**Single and paired substitutions in a minibinder against a MazG-domain protein from Rhizobium**

The surface covered by the binder is a helical face of the target, largely nonpolar, made of alanine, leucine, valine and methionine side chains. Serines are scattered through it, and acidic and arginine residues lie among and around the nonpolar ones. A binder here has to fill a greasy surface while also dealing with a few charges. The target is the MazG nucleotide pyrophosphohydrolase domain-containing protein from Rhizobium, possibly one domain of it, and the binder is a minibinder of 63 residues.

Target sequence: MDMEVPKLRELGEPERQAVLERLAVTLKRTAQWAADEGDEALEMVMASVGRALLSVANDISSSEDILLAEDVAIRALSLMTSFHCRHPHYPLGPALH

Starting binder sequence: NEILMALMLLFAPSPPESEESFKKIAKKLFGVTDEKELDELYEEYKKEAKSPEFKKKKKKIFN

In silico complex, binder last:
């Protein structure tokens, strides 16, 4: 419930940057928990996407880049939701707004 | 192939809208810029995404 992606195209640049950075931090943390559970594939994809989202956040130059980042963010949330459904003892991250 | 597995898991809940959408994500997120490599990656993605091995892994991760 608390894991929603705001529409990035409706945010100003500083708010969009903050959302993507918070998502990247959350992905990195969840990837570590996946590693702790022995889920190497999920760890790898969440860590890779987290690094990539930080790179994209610093390199957004068009509305197409913003839509791509939004699509990736939604998919990253699906990966983290899947992990939390299977391992409900881990705390959910703060809402992304 | 780590990039392929990442893309397969990223698109597991719903496929990319198009070949171009897949390639933009591969290029922007994972730095795959060579068009020949992008073509091969997309063809491998389509093949492996349908495989029984991946469908089993997808159920484990998303169910």
């Amino acid at each position: 419930m608390d894991m929603e992606v705001p529409k990035l195209r409706e945010l100003g640049e500083p708010e969009r940057q903050a959302v993507l950075e918070r998502l990247a931090v959350t992905l990195k943390r969840t990837a570590q928990w996946a590693a702790d559970e022995g889920d190497e594939a999920l760890e790898m994809v969440m860590a890779s996407v987290g690094r990539a989202l930080l790179s994209v956040a610093n390199d957004i130059s068009s509305s197409e880049d913003i839509l791509l980042a939004e699509d990736v963010a939604i998919r990253a949330l699906s990966l983290m939701t899947s992990f939390h459904c299977r391992h409900p003892h881990y705390p959910l991250g703060p809402a992304l707004h | 192939n780590e990039i392929l597995m990442a893309l397969m898991l990223l698109f597991a809940p719903s496929p990319p809208e198009s070949e171009e959408s897949f390639k933009k994500i591969a290029k922007k997120l994972f730095g795959v810029t060579d068009e020949k490599e992008l073509d091969e990656l997309y063809e491998e993605y389509k093949k492996e995404a349908k495989s029984p091995e991946f469908k089993k892994k997808k159920k484990k991760i998303f169910n």

The structures and the binding effects described here are all computed; plausible as they may be, none has been measured.

In the starting model, helix 1 of the binder lays M5, A6 and L9 against the target's M44, A41 and V45, while L10 and F11 reach the target's R75. The loop that follows gives backbone hydrogen bonds from S14 and P15 to R75. On helix 2, K24 and K28 form salt bridges with the target's E64 and D65, and I25 and L29 pack against L68, V72 and A52. On helix 4, F62 packs on L79 and S82, and the backbone of I61 hydrogen-bonds to S82 and R86. Each trial below changes one or two binder residues and is compared with the parent, the best design up to that point.

Trial 1 combines K28->Y, on helix 2, with F62->N, near the end of helix 4. Compared with the parent, the double swap is predicted to preserve affinity for the target, so the parent stays unchanged. K28 pairs with the target's D65 and packs on L68. Y28 gives up that salt bridge but spreads over A52, V56, L68, A69 and V72. F62 packs on L79 and S82, whereas N62 only grazes S82. The broad aromatic contact of Y28 may offset what is lost elsewhere, although the pair cannot be separated.

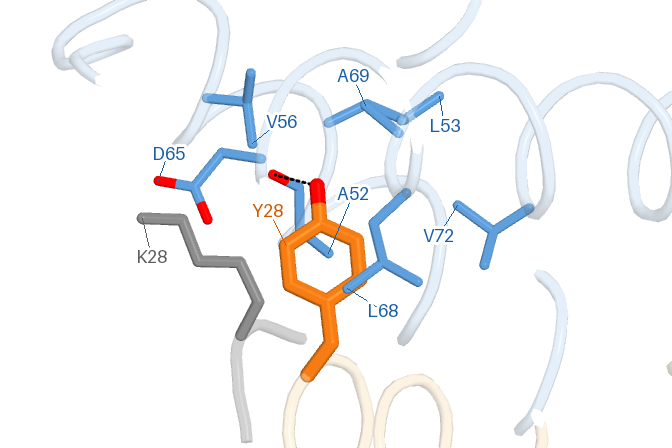
Close-up of K28->Y, with the old side chain in gray, the new one in orange and the target's residues, among them A52, D65, L68 and V72, in blue. The close-ups each come from a single predicted structure, whose polar contacts are dashed; a bond that most other predictions lack is treated as absent in the text.

Trial 2 combines A6->N, on helix 1, with K24->Q, on helix 2. The double variant is predicted to bind the target more strongly, and both swaps enter the parent. A6 packs on the target's V45; N6 instead hydrogen-bonds to S48. K24 holds a salt bridge with E64, which Q24 gives up for a slight touch on L68. The backbone of I61 also loses its hydrogen bond to S82. The new polar contact at S48 may contribute, but the gain belongs to the pair, and neither swap can be credited alone.

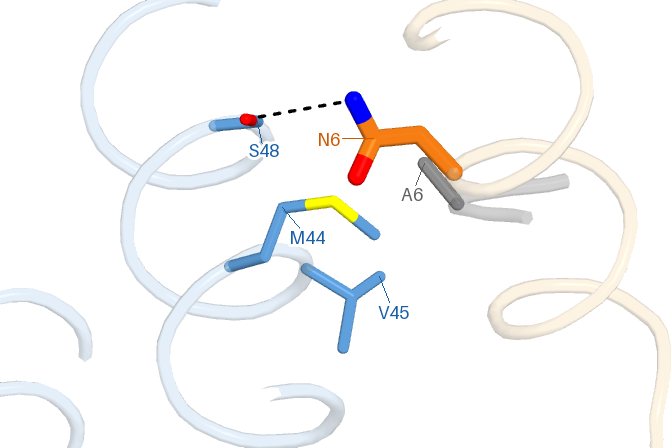
Close-up of A6->N, with the target's M44, V45 and S48.

Trial 3 combines L9->M, on helix 1, with L29->V, on helix 2. Relative to the parent, the two swaps make the binder a poorer predicted binder of the target, and neither is kept. M9 still packs on A41 and V45 and adds L42, while V29 keeps the contacts of L29 with A52 and V72. Elsewhere, M5 loses M44 and I61 loses L42, but P13 gains S78 and F30 gains S48. With contacts both won and lost, the interface does not clearly explain the drop.

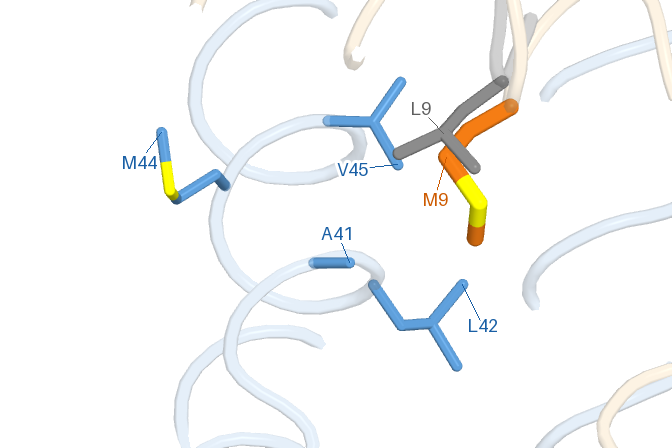
Close-up of L9->M, with the target's A41, L42, M44 and V45.

Trial 4 combines P16->L, in the loop after helix 1, with L29->K, on helix 2. Taken together, the swaps appear, in the model, to disfavor binding strongly, and the parent is retained. P16 makes only a light contact with the target's R75, while L29 packs on A52 and V72. With both swaps in place, the binder can no longer be placed reliably on the target, so there are no new contacts to compare. A likely contributor is the charge of K29, which would replace a nonpolar side chain beside A52 and V72.

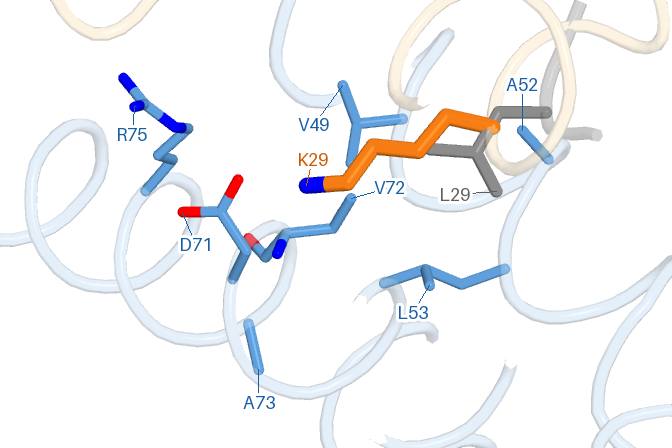
Close-up of L29->K laid onto the earlier design's pose, with target residues including A52, L53, V72 and R75.

Trial 5 combines L10->K, on helix 1, with K28->R, on helix 2. The double swap may render the binder far less potent at binding the target, according to the prediction, and the parent stands. The binder also settles in a different pose. L10 packs on R75, whereas K10 forms a salt bridge with D65, the residue K28 pairs with in the parent. R28 turns to the target's D39 and packs on V45. Salt bridges are thus still present, which suggests that charge pairing alone does not hold the parent's arrangement together.

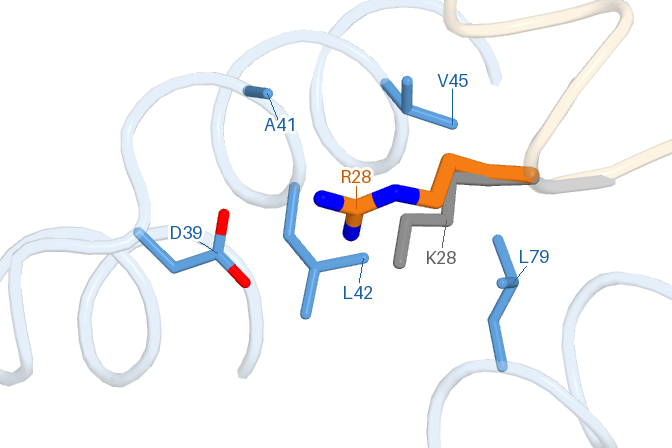
Close-up of K28->R, with the old binder laid onto the new pose and target residues including D39, A41, L42 and V45.

Trial 6 is the single swap L41->M, on helix 3. Compared with the parent, it is predicted to preserve affinity for the target, and the parent keeps L41. Neither L41 nor M41 has a lasting contact with the target. Exchanging one nonpolar side chain for another of similar size, away from the interface, would be expected to change little.

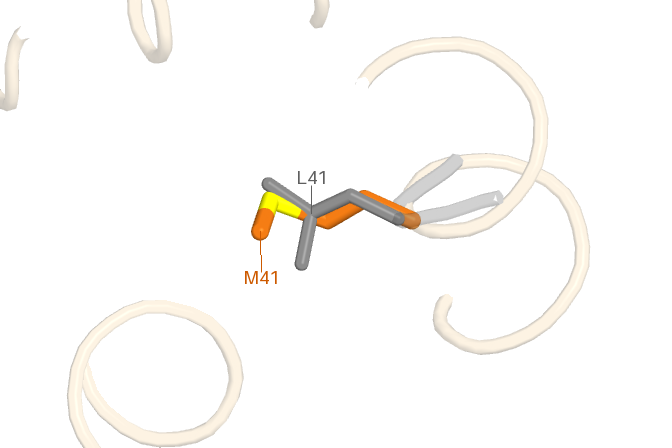
Close-up of L41->M, where no target residue is close enough to be drawn.

Trial 7 combines E2->R, at the start of helix 1, with I61->H, on helix 4. The double variant is predicted to bind the target far more weakly, and neither swap is carried forward. E2 lightly touches M44, S48 and R51, and I61 packs on A41 and L42. The variant has no dependable placement on the target, so its contacts cannot be read. Putting polar histidine in place of isoleucine beside A41 and L42 may be part of the problem, but the effect of R2 is not isolated.

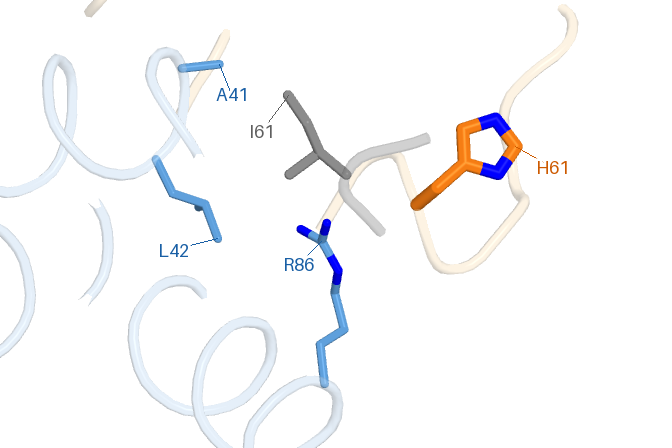
Close-up of I61->H laid onto the earlier design's pose, with the target's A41, L42 and R86.

Trial 8 combines N6->V, on helix 1, with T33->K, in the loop after helix 2. Relative to the parent, the swaps make the binder a better predicted binder of the target, and both are adopted. N6 hydrogen-bonds to S48; V6 packs on M44, V45 and S48 instead. Position 33 has no steady contact before or after. Around them, L10 gains V72, Q24 gains L68 and F30 gains A52, while L29 loses A52. A nonpolar side chain at position 6 plausibly suits M44 and V45, though K33 changes at the same time.

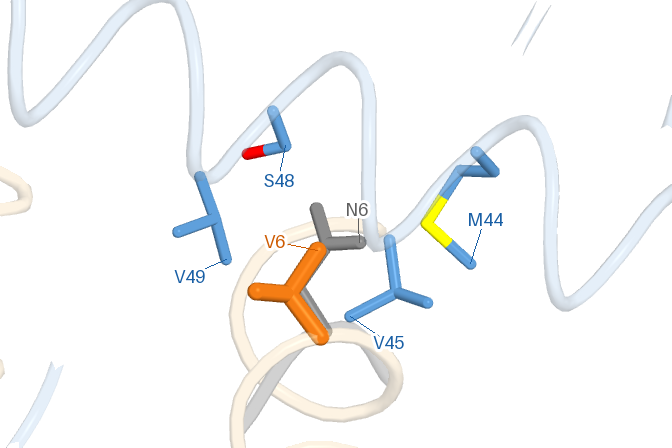
Close-up of N6->V, with the target's M44, V45, S48 and V49.

Trial 9 combines E2->P, on helix 1, with K60->Y, on helix 4. Together the swaps appear, in the model, to disfavor binding, and the parent remains as it is. P2 keeps the packing of E2 on M44. K60 skims R86, and Y60 does little more, touching D39 and R86 lightly. The one clear loss is at V6, which no longer packs on M44. That loss may matter, but which swap causes it is not resolved.

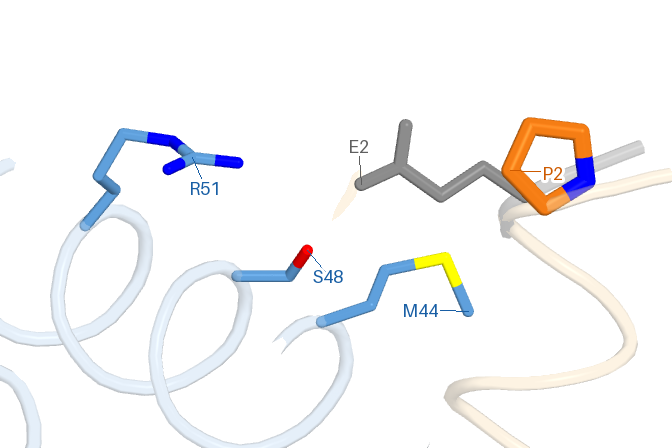
Close-up of E2->P, with the target's M44, S48 and R51.

Trial 10 combines K28->L and F30->L, both on helix 2. The double swap may render the binder far less potent at binding the target, by prediction, and it is not kept. The pose changes as well. K28 packs on D65 and pairs with its charge; L28 sits on A41 and V45. F30 packs on V49 and A52, while L30 moves to R75. Losing the D65 salt bridge is not a sufficient explanation, because K28->Y in trial 1 loses it too, without a predicted penalty for that pair.

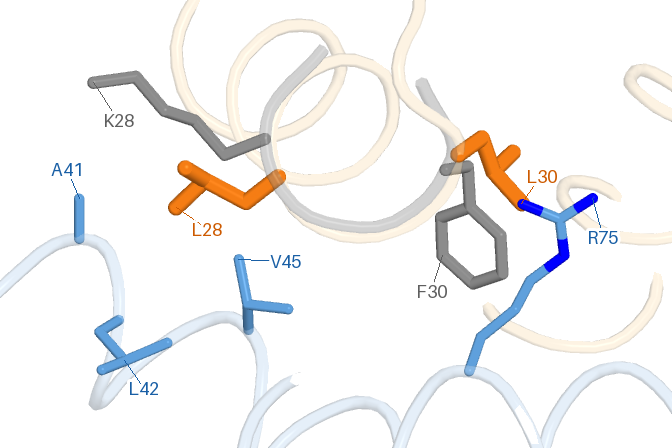
Close-up of K28->L and F30->L, with the old binder laid onto the new pose and the target's A41, L42, V45 and R75.

Trial 11 combines L9->E and F11->L, both on helix 1. Compared with the parent, the double swap is predicted to reduce affinity for the target greatly, and the parent is unchanged. L9 packs on A41 and V45, and F11 on R75. Once both are replaced, the model gives no trustworthy position for the binder. Placing the negative charge of E9 against A41 and V45 is a probable cause, with the smaller change at F11 unresolved.

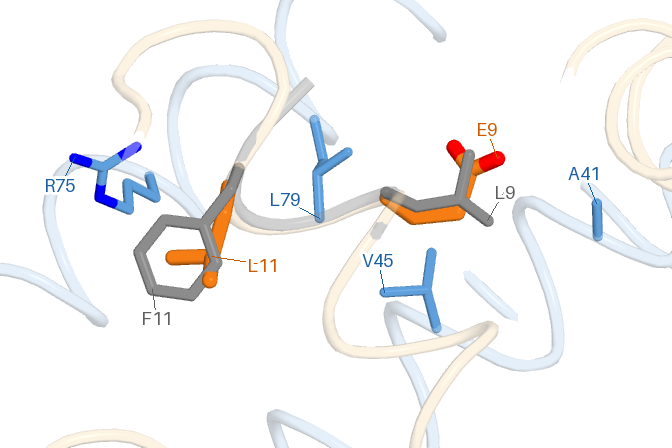
Close-up of L9->E and F11->L laid onto the earlier design's pose, with the target's A41, V45, R75 and L79.

Trial 12 is the single swap V6->N, on helix 1. The variant is predicted to bind the target more weakly, so V6 stays in the parent. N6 recovers the hydrogen bond to S48 and still packs on M44 and V45, but loses the packing on S48. L10 loses V72, Q24 loses L68 and F30 loses A52, while L29 regains A52. Here position 6 is isolated: valine is favored over asparagine in this parent, perhaps because a nonpolar side chain better matches M44 and V45.

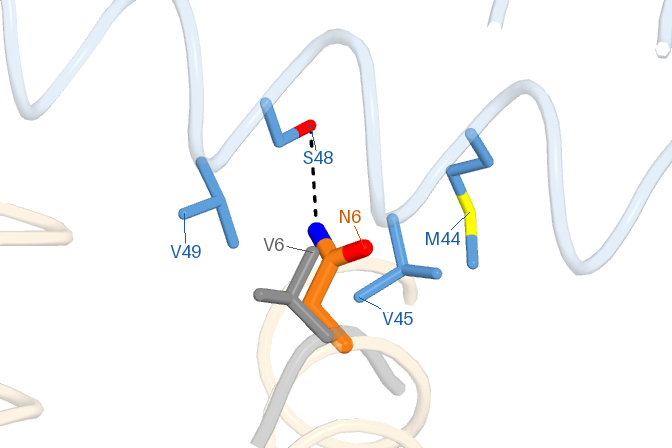
Close-up of V6->N, with the target's M44, V45, S48 and V49.

Trial 13 is the single swap A49->I, on helix 3. Relative to the parent, it makes the binder a better predicted binder of the target, and I49 joins the parent. Neither A49 nor I49 touches the target steadily, and no other contact changes. The interface therefore does not explain the gain. An effect within the binder itself is possible, but the contacts cannot show one.

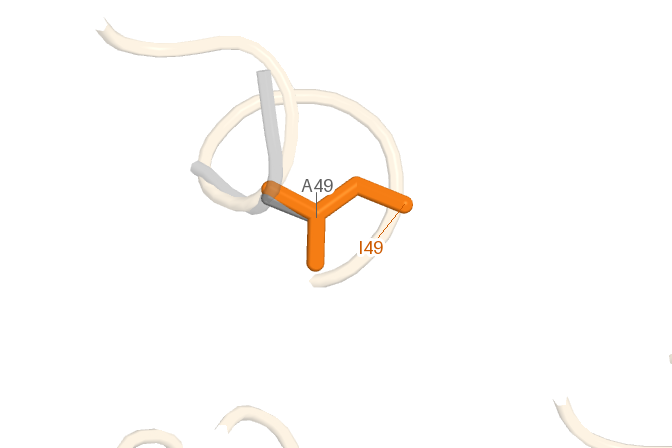
Close-up of A49->I, where no target residue is close enough to be drawn.

Trial 14 combines P15->A, in the loop, with F30->L, on helix 2. Together the swaps appear, in the model, to disfavor binding, and neither is kept. A15 preserves the backbone hydrogen bond to R75. F30 packs on V49 and A52, but L30 holds no steady contact. V6 also loses S48, L10 loses V72 and Q24 loses L68, against a gain of A52 by L29. The smaller, non-aromatic L30 may leave V49 and A52 less well covered, although P15->A is not excluded as a cause.

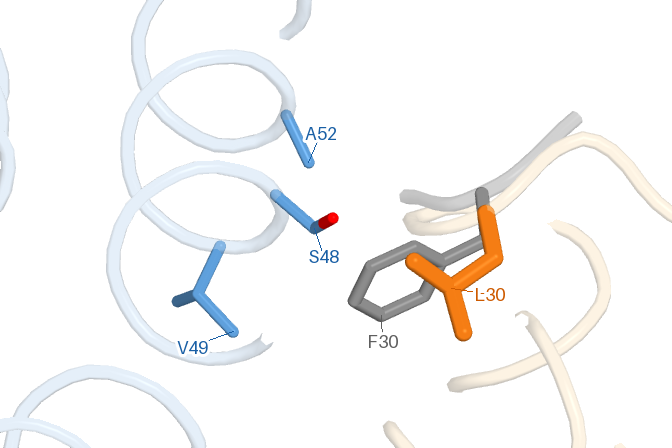
Close-up of F30->L, with the target's S48, V49 and A52.

Trial 15 is the single swap S14->P, in the loop. It may render the binder far less potent at binding the target, again by prediction, and S14 is retained. P14 keeps the backbone hydrogen bond to R75 and even adds packing on that residue. The contacts thus give no reason for so large a loss.

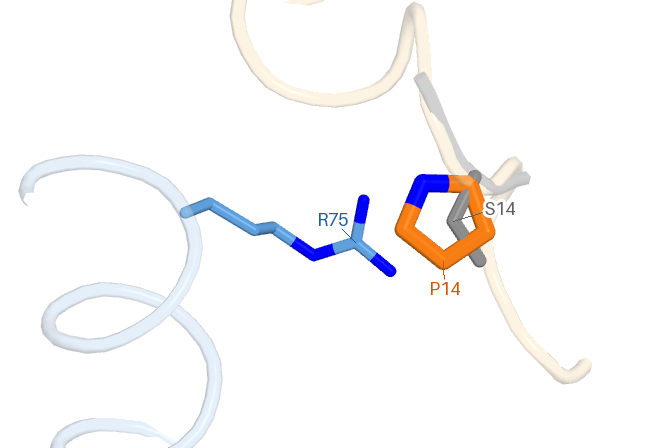
Close-up of S14->P, with the target's R75.

Trial 16 is the single swap I61->R, on helix 4. Compared with the parent, it is predicted to reduce affinity for the target, and I61 is kept. R61 retains the backbone hydrogen bonds to S82 and R86, gains a salt bridge with the target's D39 and packs on R86. I25, on helix 2, loses L68. The like charges of R61 and R86 may offset some of the benefit of the D39 pair.

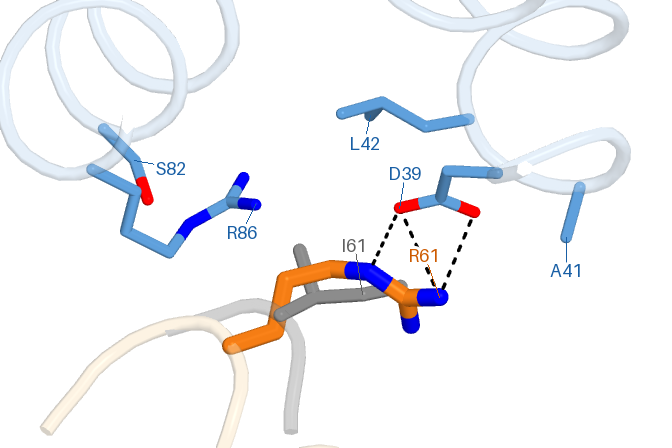
Close-up of I61->R, with the target's D39, A41, L42, S82 and R86.

The overall best is therefore the parent formed in trial 13. It differs from the starting design by A6->V, K24->Q, T33->K and A49->I, and is predicted to bind far more strongly than the start.

Final binder sequence: NEILMVLMLLFAPSPPESEESFKQIAKKLFGVKDEKELDELYEEYKKEIKSPEFKKKKKKIFN

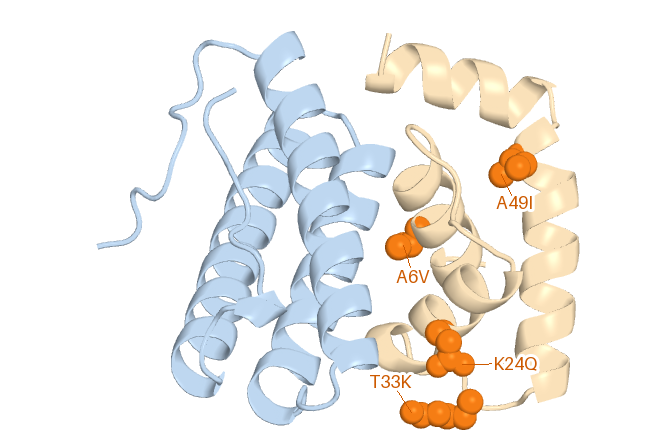
The whole final complex, with the target in pale blue, the binder in pale orange and the side chains that differ from the start as orange spheres.

What the predictions favor for this target is, first, a nonpolar helix 1. Position 6 gives the clearest lesson: valine, against M44 and S48 in the final model, is preferred to asparagine even though asparagine can hydrogen-bond to S48. L9 belongs against A41 and V45, and L10 against V72 and R75. Charged replacements at both appear only in pairs with large predicted losses, so caution is advised, not certainty.

On helix 2, I25 and L29 cover L68 and V72, and F30 covers V49 and A52. Keeping leucine at 29 and the aromatic ring at 30 is the safer course, since every pair that alters either is predicted to be worse. K28 pairs with D65, but tyrosine is tolerated alongside F62->N, so a lysine there is not strictly required. Q24 is acceptable without the E64 salt bridge.

The loop meets R75 through the backbones of S14 and P15. Proline at 14 is best avoided, even though the reason is unclear. On helix 4, I61 is preferred to arginine, and a new salt bridge does not rescue that swap. Finally, A49->I shows that a position without target contact can still matter to the prediction, while L41->M shows that another may not.